The target was a fibronectin type-III domain of human usherin.

Target sequence: GVPAPKAHSYSPDSFNVSWTEPEYPNGVITSYGLYLDGILIHNSSELSYRAYGFAPWSLHSFRVQACTAKGCALGPLVENRTLEAPPE

Starting minibinder sequence: SKKQALKILKQMRNRFLRFAKKVKNARDFLKLLKKARTVGRVFVVNNKEYFSKKEVRAMRKMLRKIRRAMKNDKLLRKMMKEVKKAAAKLQ

Modelled complex:
Amino acid sequence: GVPAPKAHSYSPDSFNVSWTEPEYPNGVITSYGLYLDGILIHNSSELSYRAYGFAPWSLHSFRVQACTAKGCALGPLVENRTLEAPPE
Amino acid sequence: SKKQALKILKQMRNRFLRFAKKVKNARDFLKLLKKARTVGRVFVVNNKEYFSKKEVRAMRKMLRKIRRAMKNDKLLRKMMKEVKKAAAKLQ
Repeated sequence: GVPAPKAHSYSPDSFNVSWTEPEYPNGVITSYGLYLDGILIHNSSELSYRAYGFAPWSLHSFRVQACTAKGCALGPLVENRTLEAPPE
Repeated sequence: SKKQALKILKQMRNRFLRFAKKVKNARDFLKLLKKARTVGRVFVVNNKEYFSKKEVRAMRKMLRKIRRAMKNDKLLRKMMKEVKKAAAKLQ
């Protein structure tokens, strides 16, 4: 099925998110949808996305949807937390 | 592209409203707003090049309104009422 993405935070305000093609795509993959906290934020044929705009030390979930001309499948969720920042 | 960014924004709004329709109390609405603010802020930061300065300013104004409601129970309950009214119009 569609794999869980890898999501890593290298700054308090960002995640680098990456994923791979499904083992069994059952056709030509036309797009990947990236979901943040259950909401679509990005569509692309790319296998990665760098997202900015997060609060420090915040927990978020990511999922990838892969689509062919015949439909889409949604993969499992991963959770991770952005890096800490000094208190204000 | 702007066309793709607008499509995503419409889907984000509709999904937010569908979640808001199911929310029963102010505490759960606050949790939803926290997620919506994050998703909205990420969208603006990563798509601002496709929008006019006026459009980006309007999006940021909405995000500030959400942030204020997250910090003030009176504003939170007012926003919950307004959002649920808008959500009732979805089919």

Every structure and binding effect described here was predicted by computation, not measured.

The first variant combined p.Gln11Ala with p.Val45Asp, and its predicted interaction with the target was about the same as the starting design's. Gln11, on the binder's first helix, had rested against target Leu40, and Val45, on the second helix, against target Tyr52 and Gly53. Both replacements only grazed those partners, which suggested that neither contact was essential. The starting sequence remained the working design.

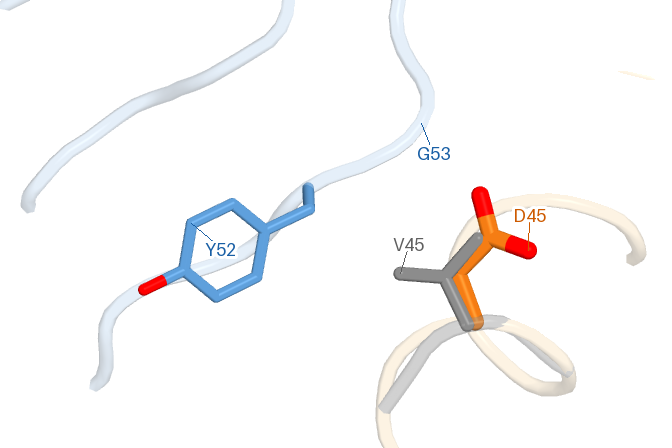
The p.Val45Asp substitution beside target Tyr52 and Gly53, with the old side chain in gray, the new one in orange and target residues in blue. In every panel, a dashed line is a polar contact in that particular model; the text counts only contacts that most of the models share.

With p.Ile8Phe, predicted binding suffered. Ile8, on the binder's first helix, had lain against Ile41 and His42 in a target strand, whereas the phenylalanine variant could not be placed reliably on the target. The ring may have been too bulky for the space beside that strand. Ile8 stayed.

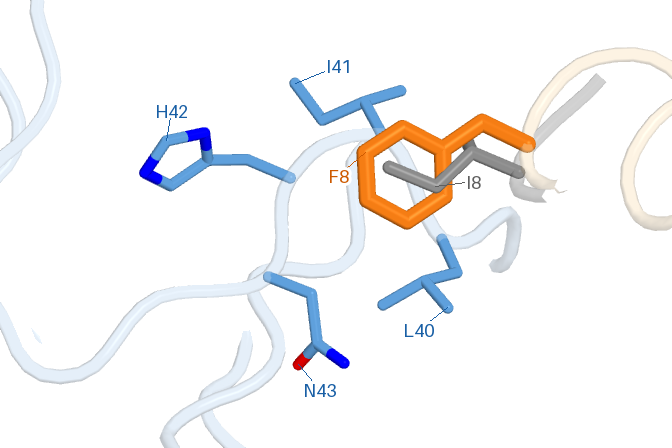
The p.Ile8Phe substitution with target Leu40, Ile41, His42 and Asn43.

Carrying p.Ile8Thr, the binder was expected to hold the target much as before. Threonine kept the contact with target Ile41, lost that with His42 and formed a hydrogen bond to Asn43, as did binder Gln11. It branches like isoleucine but is smaller and bears a hydroxyl, so polar bonding may have offset the lost packing. The substitution was not carried forward.

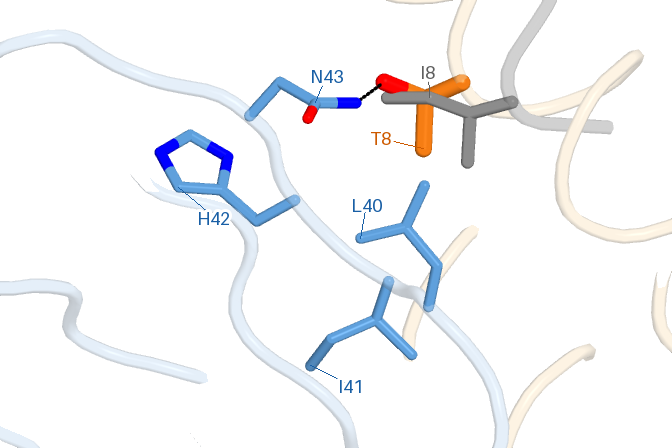
The p.Ile8Thr substitution with target Leu40, Ile41, His42 and Asn43.

The modelled interaction between the target and the variant pairing p.Val45Ala with p.Asn46Met weakened. On the binder's second helix, Val45 had covered target Tyr52 and Gly53, and Asn46 had hydrogen-bonded to the Tyr52 backbone. No dependable arrangement emerged for the variant. Alanine offers less surface and methionine cannot reproduce an amide's hydrogen bonding, so either could have contributed. Neither was kept.

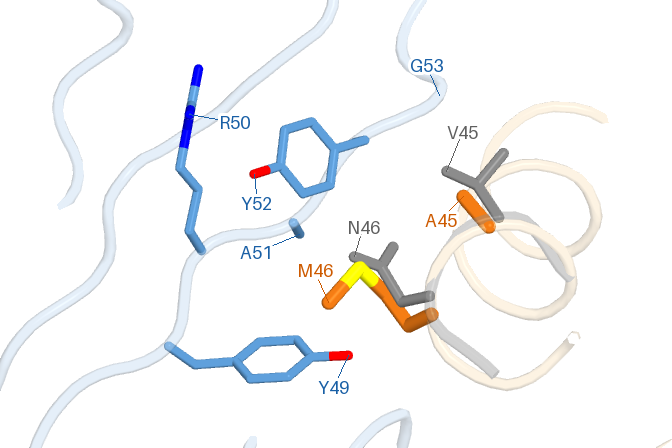
The p.Val45Ala and p.Asn46Met substitutions along target Tyr49 to Gly53.

In the case of p.Ile8Tyr, computed binding suffered badly. Where binder Ile8 had fitted against target Ile41 and His42, tyrosine left the placement of the whole binder uncertain. Since threonine had been tolerated and phenylalanine had not, aromatic bulk seemed a likelier cause than the mere presence of a hydroxyl. The working design was unchanged.

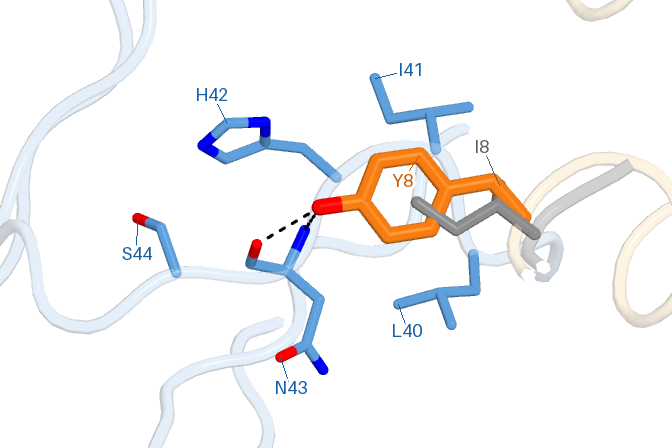
The p.Ile8Tyr substitution along target Leu40 to Ser44.

With p.Lys85Ala, the binder was predicted to bind about as avidly as before. Position 85 lay on the binder's fourth helix, and neither lysine nor alanine made lasting contact with the target. A positive charge there appeared to matter little, and the substitution was not adopted.

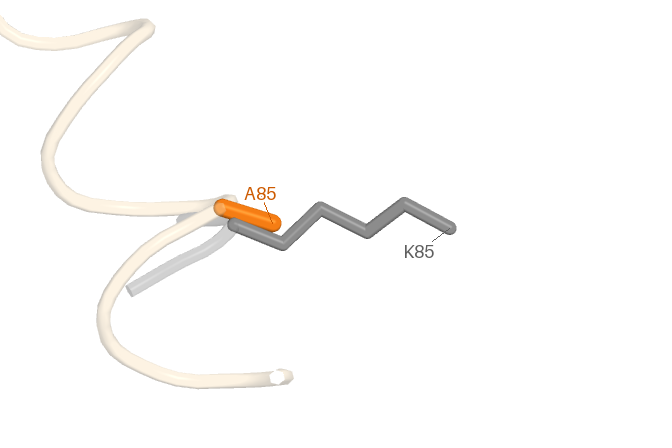
The p.Lys85Ala substitution, with no target residue near enough to be drawn.

The predicted interaction between the target and the p.Val39Ala variant benefited. Val39, on the binder's second helix, had pressed against target Leu36 and Ile39. Alanine retained only the Ile39 contact, while binder Ile8 gained contact with target Asn43. The smaller side chain may have let the helices settle more comfortably over this hydrophobic patch, even at the cost of some local packing. This variant became the working design.

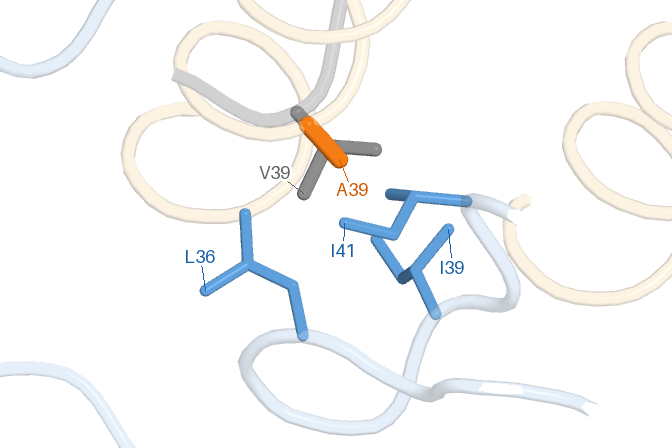
The p.Val39Ala substitution with target Leu36, Ile39 and Ile41.

As for p.Met12Phe, modelled binding fell sharply. Both the old and the new side chain, on the binder's first helix, lay against target Ile39, but binder Phe19 lost its contact with target Gly38. A rigid ring may have displaced the helix where flexible methionine could adapt. Touching the same partner was evidently no guarantee of an equal fit, and Met12 was retained.

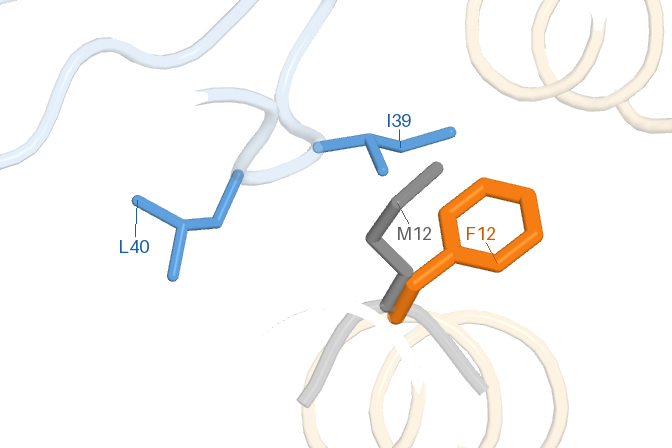
The p.Met12Phe substitution with target Ile39 and Leu40.

Given p.Phe43Tyr and p.Asn46Ser together, the binder was expected to bind far less avidly. On its second helix, Phe43 had brushed target Ile41, while tyrosine found no consistent partner. Binder Asn46 had nestled against target Ala51 and Tyr52 and bonded to the Tyr52 backbone; the shorter serine hydrogen-bonded to target Tyr49 instead. Binder Phe19 also came away from target Gly38. The missing backbone bond was a plausible cause, but the substitutions' effects could not be separated, and both were dropped.

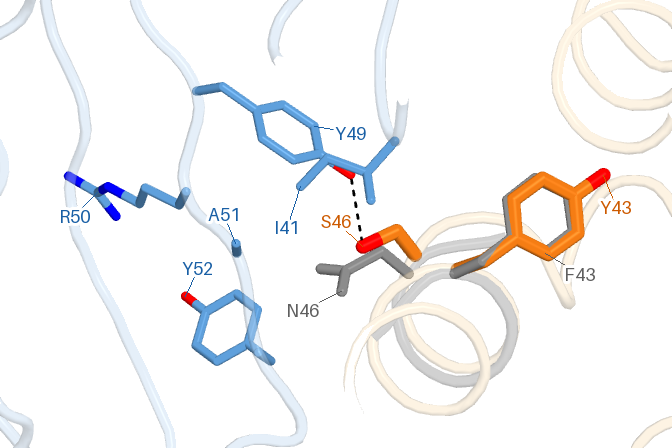
The p.Phe43Tyr and p.Asn46Ser substitutions with target Ile41 and Tyr49 to Tyr52.

The computed interaction between the target and the p.Ala39Gly variant suffered greatly. Binder Ala39 had met target Ile39, and with glycine no trustworthy complex was obtained. Glycine removes the remaining methyl group and tends to destabilize helices. Taken with the valine result, this suggested that the position suited a small side chain but still needed one. Ala39 stayed.

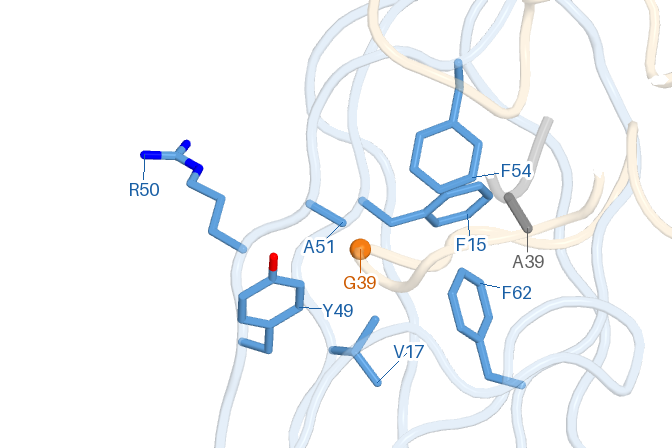
The p.Ala39Gly variant laid onto the earlier design's pose, with target Phe15, Val17, Tyr49, Arg50, Ala51, Phe54 and Phe62.

On the matter of p.Asn47Asp, predicted binding deteriorated severely. Asn47, on the binder's second helix, had no persistent contact with the target, yet the variant could not be positioned with confidence. The contacts did not explain this result, although the added negative charge may have been unfavorable so near binder Asn46. The working design kept Asn47.

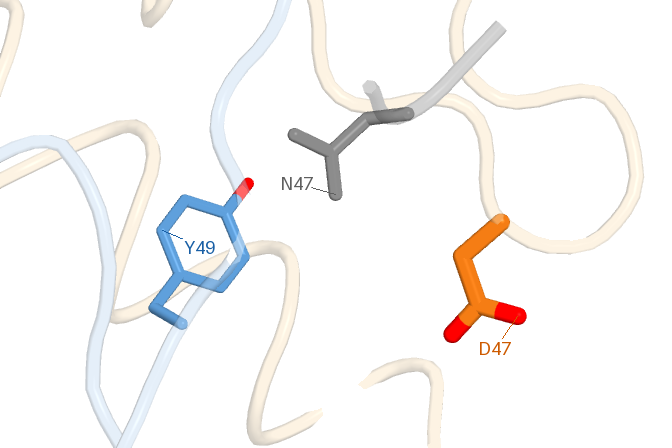
The p.Asn47Asp variant laid onto the earlier design's pose, with target Tyr49.

With p.Phe19Gln, the binder was modelled as holding the target roughly as before. Phe19, on the first helix, had leaned on Gly38 in a target loop. Glutamine did not maintain that contact, and binder Arg15 stopped packing against target Tyr35. These contacts therefore seemed dispensable, and losing Gly38 alone was unlikely to explain the earlier large declines. The substitution was not taken up.

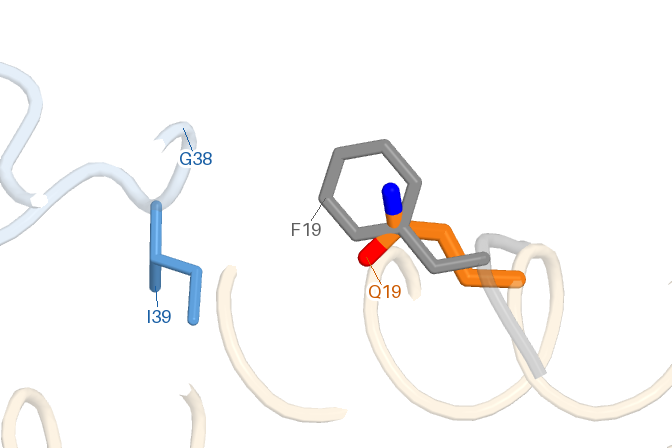
The p.Phe19Gln substitution with target Gly38 and Ile39.

The interaction between the target and the p.Phe43Ser variant was predicted to be far weaker. Binder Phe43 had only skimmed target Ile41, but with serine the binder had no well-defined placement. So light a contact hardly accounted for the loss. The ring may instead have supported the packing of the binder's own helices, a role poorly suited to a small polar residue. Phe43 was retained.

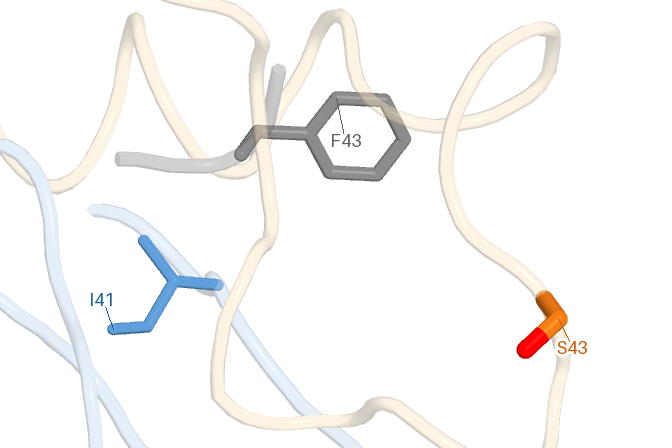
The p.Phe43Ser variant laid onto the earlier design's pose, with target Ile41.

For p.Phe16Val, computed binding improved. Phe16, on the binder's first helix, had made no sustained contact with the target, whereas valine settled against target Ile39, joining binder Met12 and Ala39 around that side chain. A compact aliphatic group apparently fitted where the larger ring had not. The substitution joined p.Val39Ala in the working design.

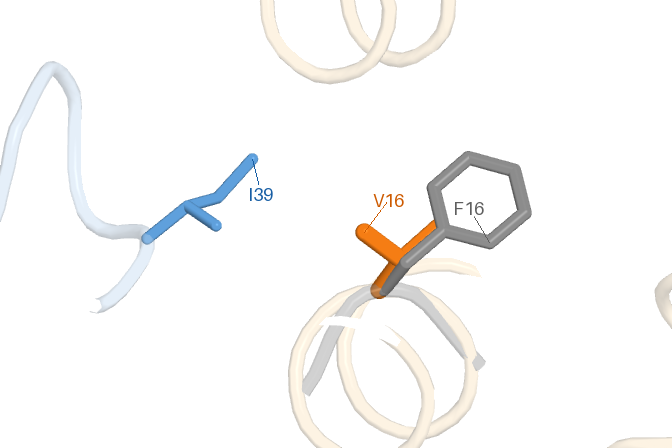
The p.Phe16Val substitution with target Ile39.

Bearing p.Asn46Ile, the binder was expected to grip the target much less tightly. Binder Asn46 had combined contact with target Ala51 and Tyr52 with a hydrogen bond to the Tyr52 backbone, and the variant gave no reliable binding geometry. Isoleucine's side chain cannot form that bond. This variant isolated position 46 and, in line with the paired variants containing methionine or serine, pointed to a need for asparagine's amide and reach. Asn46 stayed.

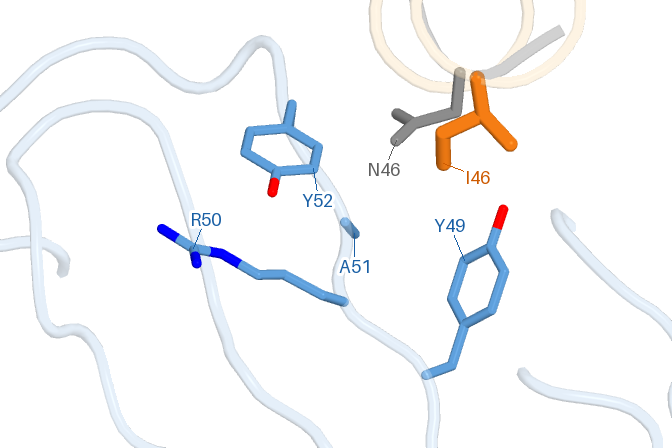
The p.Asn46Ile substitution with target Tyr49, Arg50, Ala51 and Tyr52.

The modelled interaction between the target and the variant combining p.Arg15Asp and p.Phe19Tyr strengthened. On the binder's first helix, Arg15 had touched target Tyr35 and hydrogen-bonded to the Gly38 backbone. Aspartate instead sat against target Ile39 and bonded to the Leu40 backbone. Binder Tyr19 preserved phenylalanine's contact with target Gly38 and added a hydrogen bond to its backbone. A carboxylate can accept a bond from a backbone NH, and a tyrosine hydroxyl can donate one to a carbonyl, so the pair plausibly satisfied more of this exposed main chain. Neither could be credited alone, and both entered the working design.

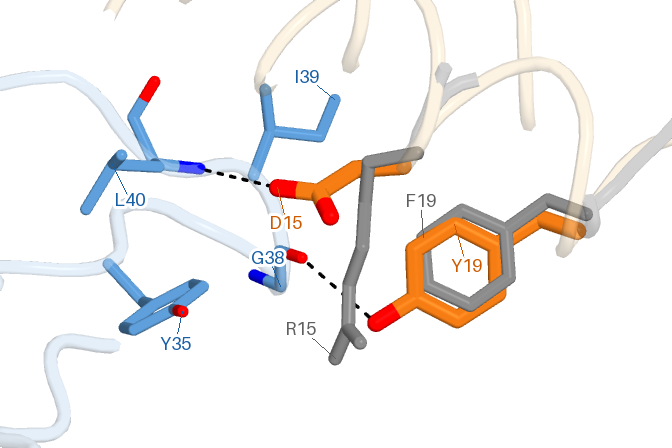
The p.Arg15Asp and p.Phe19Tyr substitutions with target Tyr35, Gly38, Ile39 and Leu40.

As for p.Lys35Ser, predicted binding was essentially unaffected. Lys35, on the binder's second helix, had lain alongside Asp37 in a target loop, while serine made only glancing contact with target Asp37 and Ile39. Despite the opposite charges, the pairing of lysine and aspartate seemed to contribute little. The working design kept Lys35.

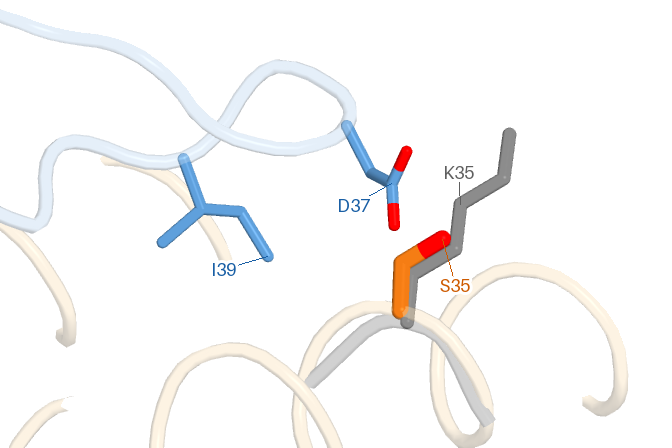
The p.Lys35Ser substitution with target Asp37 and Ile39.

With p.Ile8Val, the binder was predicted to bind much as the working design did. Binder Ile8 had spanned target Ile41, His42 and Asn43, and valine met Leu40, Ile41 and His42 along the same strand. Like the threonine result, this suggested that a compact branched side chain was sufficient. The substitution was not carried forward.

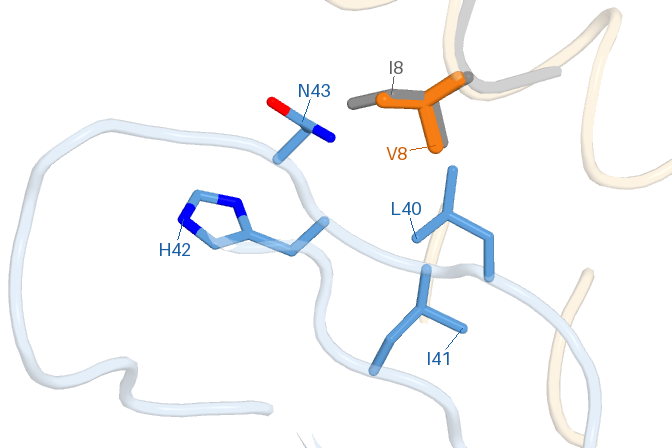
The p.Ile8Val substitution with target Leu40, Ile41, His42 and Asn43.

The best design overall carried p.Arg15Asp, p.Phe16Val, p.Phe19Tyr and p.Val39Ala. It was predicted to bind far better than the starting design, and its interface was modelled with confidence.

Final sequence: SKKQALKILKQMRNDVLRYAKKVKNARDFLKLLKKARTAGRVFVVNNKEYFSKKEVRAMRKMLRKIRRAMKNDKLLRKMMKEVKKAAAKLQ

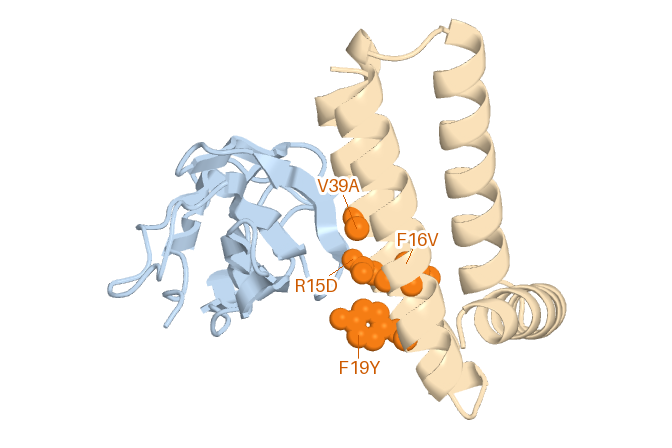
The whole final complex, with the target in pale blue, the binder in pale orange and the side chains that differ from the start as orange spheres.

The predictions favored a binder that laid two helices across the target, surrounding target Ile39 with modestly sized nonpolar side chains and hydrogen-bonding to exposed backbone on either side. Around Ile39, they preferred flexible methionine at binder position 12, valine at 16 and alanine at 39. The backbone bonds came from binder Asp15 and Tyr19, favored as a pair, to target Leu40 and Gly38, and from binder Asn46 to target Tyr52. Binder position 8 accepted compact branched residues, whether isoleucine, valine or threonine. Binder Thr38, Arg41 and Val42 completed the interface over target Leu36, Gly53, Phe54 and His60, but were never varied, so their preferences remained unknown. Binder positions 11, 35, 45 and 85 showed some tolerance for change.

The predictions argued against aromatic rings at binder positions 8, 12 and 16, glycine at 39, and replacing Asn46. They also disfavored serine at binder position 43 and aspartate at 47, even though the original residues there had little or no contact with the target. On this surface, a close fit and well-placed backbone hydrogen bonds appeared to count for more than added hydrophobic bulk.